# Mutating a minibinder against an ABC-type transport auxiliary lipoprotein component

The target was an ABC-type transport auxiliary lipoprotein component domain-containing protein from Rhodospirillales.

Target sequence: MISLDRRAMIALTTAGAALAACSSPNPRLYTLAPAPGVVQGRGPHVVLLHQVAIARYLERPEIVRSSEHYRLDVMANDTWGEPLSAMIGRVLAENLSQRLPGTTFVTSDSAISAKENAAVGVNILRMDLDATRTLILAAQASVTFIEPERPGLMRSLRTTVPVPSGRIAEEVRAMSIALGRLADEIAVMLHEPPRPPPPRPAHRARHRH

Starting binder sequence: GEAEYQRRINEALARYVESNSPEDYDAVLDVFEAGKAEATPRQAERRMRELYRRLRGHLLRRRAAA

Backbone model:
Amino acid sequence: MISLDRRAMIALTTAGAALAACSSPNPRLYTLAPAPGVVQGRGPHVVLLHQVAIARYLERPEIVRSSEHYRLDVMANDTWGEPLSAMIGRVLAENLSQRLPGTTFVTSDSAISAKENAAVGVNILRMDLDATRTLILAAQASVTFIEPERPGLMRSLRTTVPVPSGRIAEEVRAMSIALGRLADEIAVMLHEPPRPPPPRPAHRARHRH
Amino acid sequence: GEAEYQRRINEALARYVESNSPEDYDAVLDVFEAGKAEATPRQAERRMRELYRRLRGHLLRRRAAA
Repeated sequence: MISLDRRAMIALTTAGAALAACSSPNPRLYTLAPAPGVVQGRGPHVVLLHQVAIARYLERPEIVRSSEHYRLDVMANDTWGEPLSAMIGRVLAENLSQRLPGTTFVTSDSAISAKENAAVGVNILRMDLDATRTLILAAQASVTFIEPERPGLMRSLRTTVPVPSGRIAEEVRAMSIALGRLADEIAVMLHEPPRPPPPRPAHRARHRH
Repeated sequence: GEAEYQRRINEALARYVESNSPEDYDAVLDVFEAGKAEATPRQAERRMRELYRRLRGHLLRRRAAA
């Protein structure tokens, strides 16, 4: 039988454990930010950006820090401020508008019904740290040209950003940088018209009269 | 339709909330993804945001109870 002092110690220990469990801090909220790049050439007039698809392991409120060693490092205390696929879509639309200022980008949640000249699809296949604390962004991007209709493009895109600290805030910054680089590549895909190349580098031939 | 999706997602979420198992989490995502085929883009966006709020709400309640 426990003495009164031991009963009090057990009760205090039990109560202390319960209080610690109930006092767990609220998760931090994170957002992605646009990353400006070089303004590029003219793209289509109106481009629809489809809802971004993300890999299944990323479809959660928690930030996934790493997927190395056959284990997901899911951060219980660090969450996205909105659905990750929606956040990526918003940031990509903003990044693309900055790179192609003559192009109007519309998203799937737009109230504006515009006839798009092209459509962009994005699949995020990986977005987390590797074993060397380097952010890996692996994605597939597709462009469908609607008006005028012409053959589309599809590319697999991969970029890396070092995160030597391994801290979530630095990883989120790296994700934002990587999404800027993804937007650079998508912008290139959008403004490469399917025109035959000039017969050769035409020194003054096109300006003669 | 919308009523069928709401029934299925509510059932899947209820199982996940009770079990906290990865299998039931995957079942929630399966219902959500299957519903996309019949949804307009705006419906799919609203469903995604609602699902996210419910999953995050569950995470917060789970942490408060731990």

All structures and binding effects here are model predictions, and experiments might show something different.

## Helix 3 along the target's loops

The first mutant changed E to T at position 45, in the binder's third helix, where E45 had rested against the target's like-charged D109. Computed binding went down. The mutant could not be placed reliably on the target, and the starting design remained the template. Removing a charge repulsion might have been expected to help, and the contacts did not explain the loss.

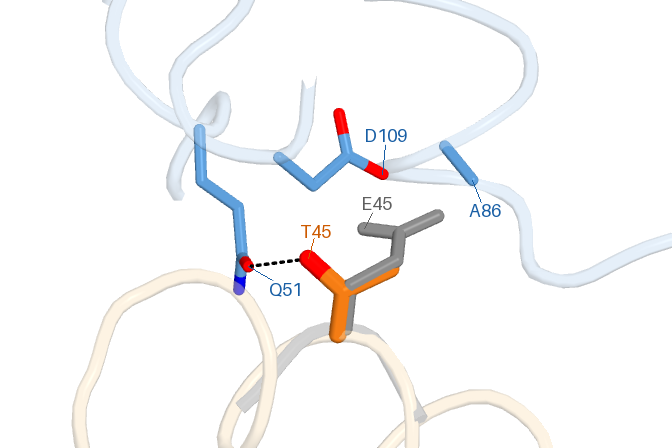
E to T at position 45, with the old side chain in gray, the new one in orange and target residues Q51, A86 and D109 in blue. Throughout, dashed lines are the polar contacts of just the one model drawn; the description keeps to bonds found in a majority of the models.

Next came R to Y at position 49, where the arginine had formed a salt bridge with target E82 and leaned on P83. This mutant was a better predicted binder and became the template. Y49 hydrogen-bonded to E82 and covered both P83 and A86, although binder R42 lost a hydrogen bond to the target's S110 backbone and binder M48 left A86. The tyrosine probably suited this spot by combining a nonpolar face with a polar tip.

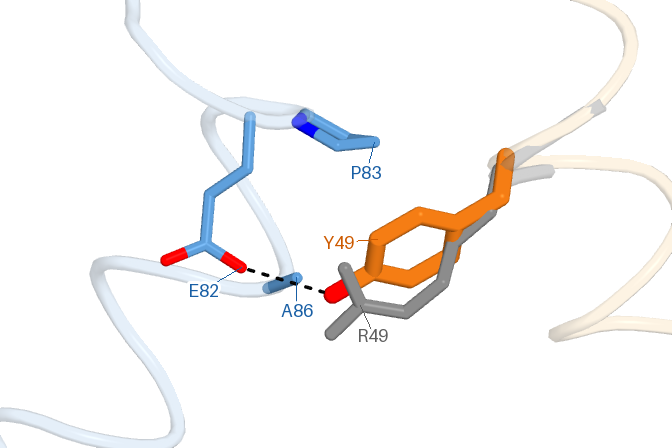
R to Y at position 49, beside target E82, P83 and A86.

Binder Y52 lay against target P61, E82 and P83 and hydrogen-bonded to the W80 backbone. With Y to N at position 52, computed binding dropped sharply. No dependable pose emerged. Asparagine can form hydrogen bonds, but it likely lacked the reach and broad surface to pack against the prolines.

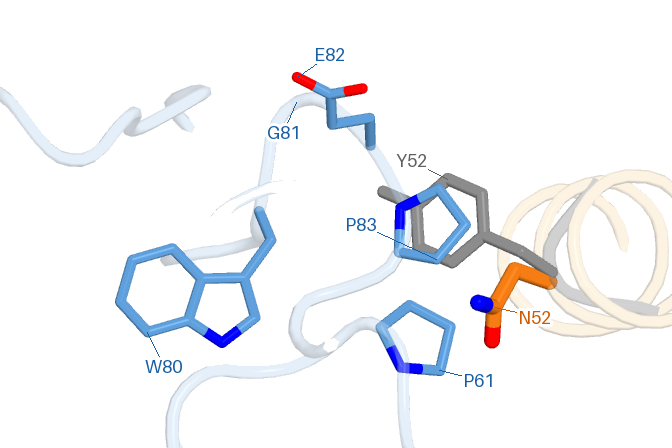
Y to N at position 52, laid onto the template's pose, with target P61, W80, G81, E82 and P83.

R to M at position 56 replaced an arginine that touched target P61 and hydrogen-bonded to T79. Computed binding went up, and the mutation was carried forward. M56 packed against both residues, while binder M48 regained A86 and binder Y52 added a hydrogen bond to the target's G81 backbone. Nonpolar packing appeared to be worth more here than the arginine's hydrogen bond.

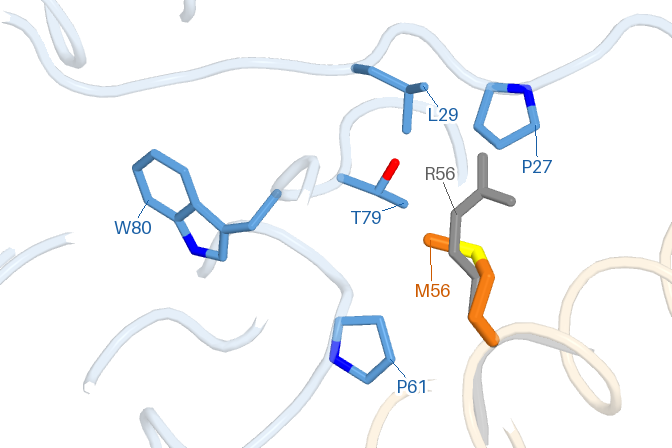
R to M at position 56, with target P27, L29, P61, T79 and W80.

Near the start of the helix, P to Y at position 41 altered a residue that sat against target S108. The result was a much poorer predicted binder, with no well-defined placement. The bulky ring may not have fitted, or the helix may have depended on the proline's rigidity.

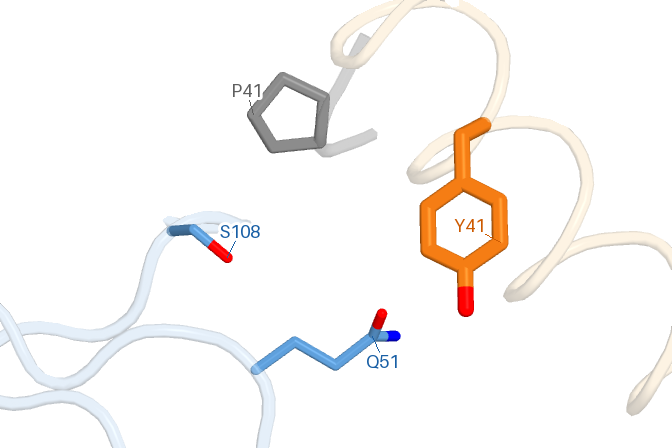
P to Y at position 41, laid onto the template's pose, near target Q51 and S108.

## Around target E82, P83 and A86

Y to E at position 49 exchanged the tyrosine that bonded to target E82 and covered P83 and A86. Computed binding went down steeply. E49 only grazed P83. Elsewhere, binder D26 gained a salt bridge with target R56, but binder Y52 and R63 lost hydrogen bonds to target G81 and S24, respectively. The likely costs were lost packing and a negative charge placed near E82.

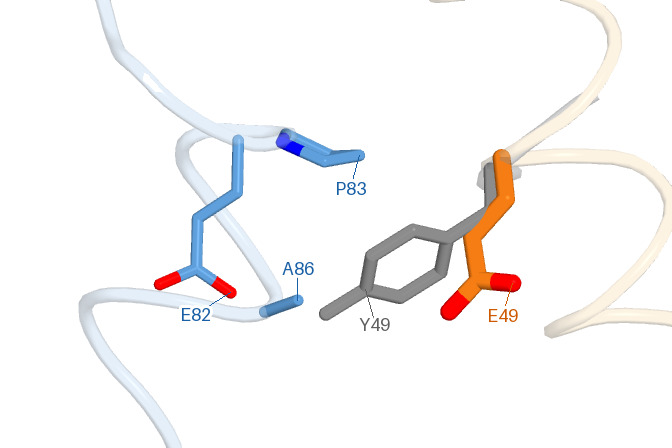
Y to E at position 49, beside target E82, P83 and A86.

The neighboring methionine, which touched target P83 and A86, was changed from M to E at position 48. Computed binding held roughly steady, and the template was kept. E48 stayed on P83 and hydrogen-bonded to target S85, perhaps making up for the lost contact with A86.

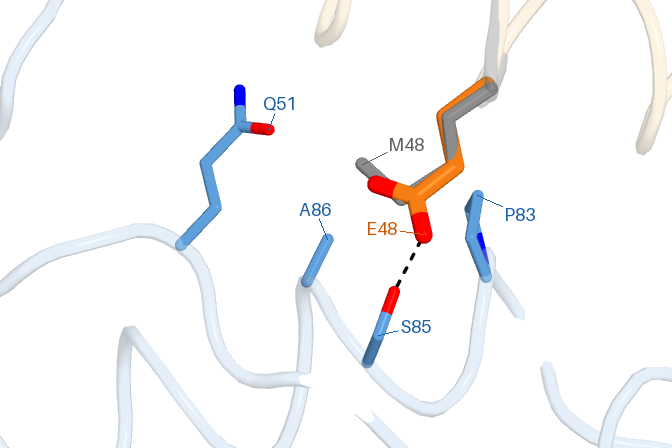
M to E at position 48, with target Q51, P83, S85 and A86.

Y to A at position 49 removed the ring and hydroxyl that engaged target E82, P83 and A86. This made a far poorer predicted binder, whose position on the target was uncertain. Since alanine brings no charge, the result suggested that losing the tyrosine's contacts was costly even without repulsion from E82.

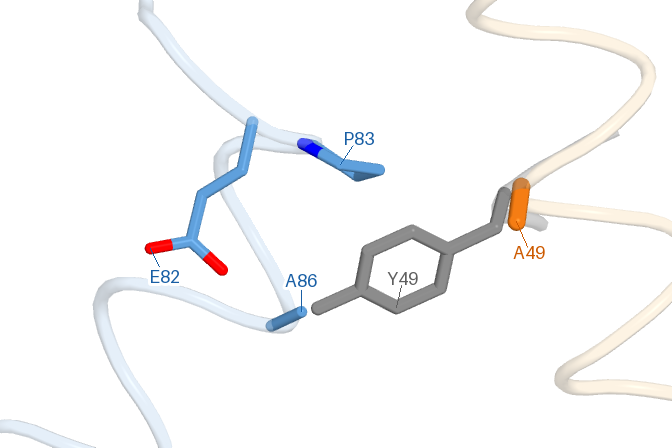
Y to A at position 49, beside target E82, P83 and A86.

## The flanks of helix 3

In the template, binder R42 only brushed target D109, S110 and A111. After R to A at position 42, computed binding was about the same, so the mutation was not adopted. A42 had no persistent contact with the target, and the arginine had apparently contributed little.

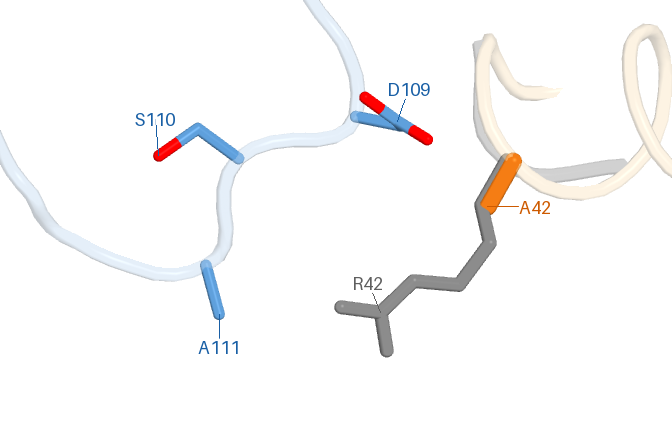
R to A at position 42, near target D109, S110 and A111.

M to A at position 48 shortened the side chain lying on target P83 and A86. The mutant was neither a better nor a poorer predicted binder, and the template stood. A48 still touched P83, while binder F32 and Y52 picked up packing against target E59 and W80, respectively. With methionine, glutamate and alanine performing alike, this position seemed tolerant of both size and charge.

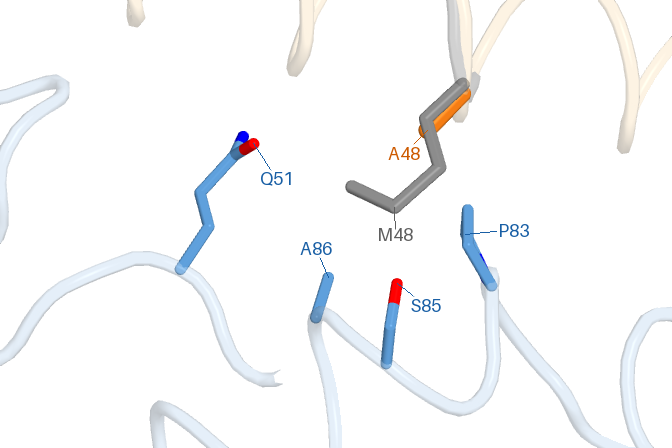
M to A at position 48, with target Q51, P83, S85 and A86.

R to Y at position 47 involved a residue with no lasting target contact. Computed binding rose, and this mutant became the template. Y47 also stayed clear of the target, though binder F32 now packed on target E59 and binder Y52 on W80. Those same contacts had appeared with A48 without any benefit, so they did not explain the gain. An indirect effect through the binder's own fold was possible.

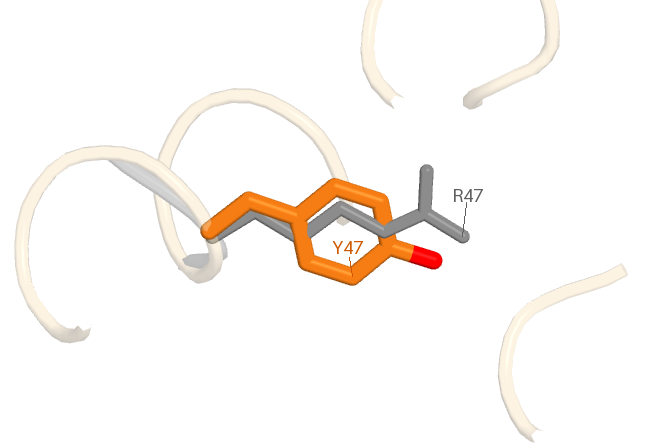
R to Y at position 47, with no target residue close enough to be drawn.

## The target's P61 and W80–P83 patch

Binder Y52 now contacted target P61 and the whole stretch from W80 to P83, with hydrogen bonds to the W80 and G81 backbones. Y to A at position 52 sent computed binding far down. As with asparagine, no reliable pose was found, which again pointed to a need for a broad side chain.

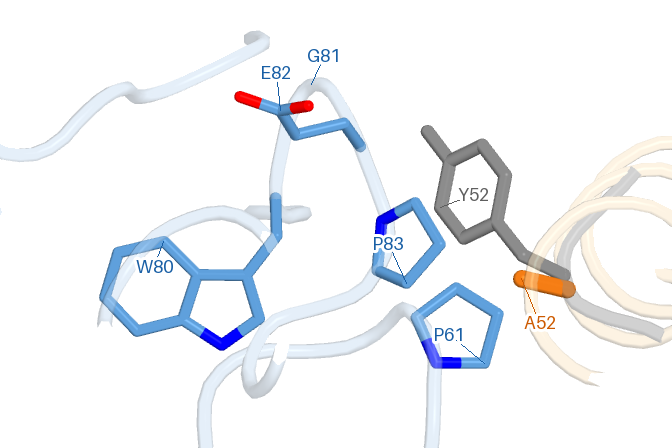
Y to A at position 52, laid onto the template's pose, with target P61, W80, G81, E82 and P83.

The same tyrosine, spanning target P61 and W80 to P83, was then changed from Y to H at position 52. A better predicted binder resulted and took over as the template. H52 kept the W80 backbone hydrogen bond and the packing on P61, W80, E82 and P83, but no longer reached G81. Binder Y49 added packing on E82, and binder M48 lost A86. A flat ring able to donate a hydrogen bond seemed to be the shared requirement, and the smaller ring may have fitted more comfortably.

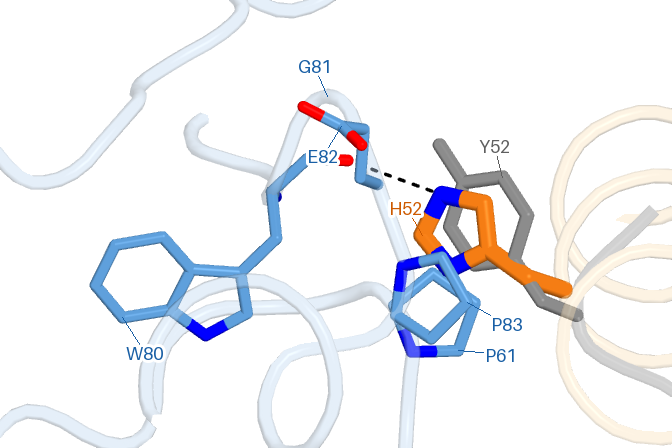
Y to H at position 52, with target P61, W80, G81, E82 and P83.

Y to M at position 49 replaced the tyrosine that hydrogen-bonded to target E82 and lay across E82, P83 and A86. Computed binding went down, and Y49 was retained. M49 touched only P83. Taken with the arginine, glutamate and alanine variants, this suggested that the site favored a large side chain with a polar partner for E82.

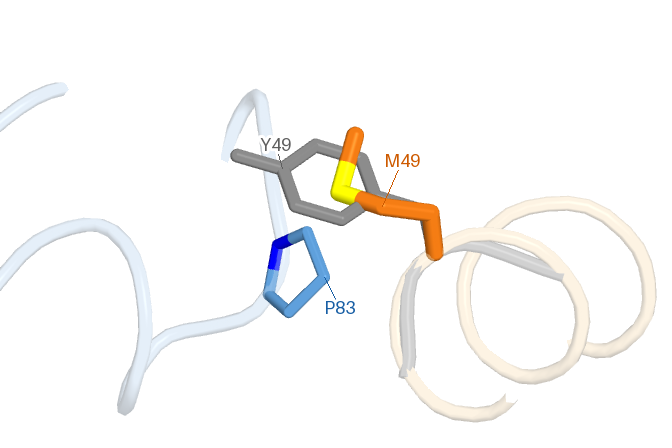
Y to M at position 49, with the template laid onto the mutant's pose, beside target P83.

## Beside target Q51

A to T at position 44 enlarged a residue that made only glancing contact with target Q51. Computed binding was essentially unchanged, and the template was kept. T44 did pack against Q51, but this peripheral contact apparently added little.

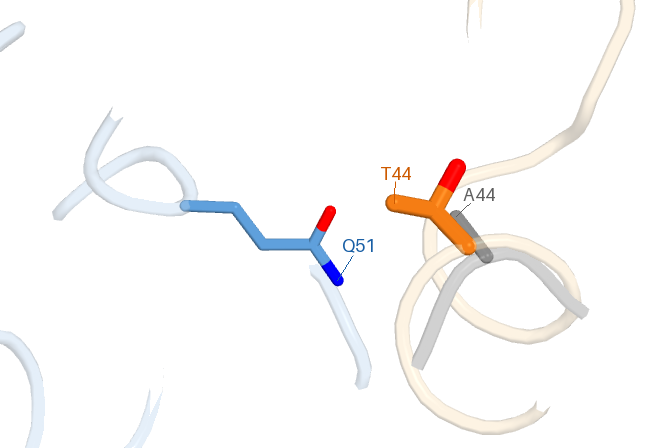
A to T at position 44, beside target Q51.

## What the target favored

The best design carried R to Y at positions 47 and 49, Y to H at position 52 and R to M at position 56. It was a far better predicted binder than the starting design, with a confidently modelled interface.

Final binder sequence: GEAEYQRRINEALARYVESNSPEDYDAVLDVFEAGKAEATPRQAERYMYELHRRLMGHLLRRRAAA

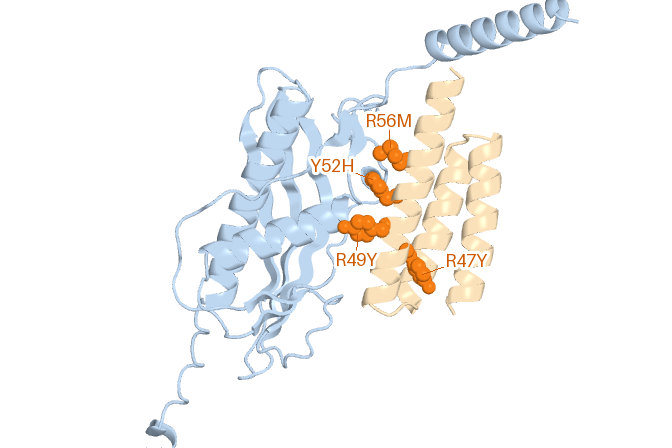
The whole final complex, with the target in pale blue, the binder in pale orange and the side chains that differ from the start as orange spheres.

The predictions centered on the target's P61 and its T79–A86 stretch. At binder position 52 they favored an aromatic ring that packed against P61 and P83 and hydrogen-bonded to the W80 backbone, with histidine ahead of tyrosine. At position 49 they favored tyrosine, covering P83 and A86 while bonding to E82. At position 56, nonpolar methionine was preferred to arginine against P61 and T79. Tyrosine at position 47 helped without touching the target.

Binder Y25, L29 and D30 also met target R56, E59 and R60, and binder R63 hydrogen-bonded to target P25, A76 and N77, but these positions were never mutated, so their importance was untested. Positions 42, 44 and 48 tolerated the substitutions tried. The changes to avoid, on these predictions, were small residues at 49 or 52, an acidic or purely nonpolar residue at 49, tyrosine in place of P41 and threonine in place of E45.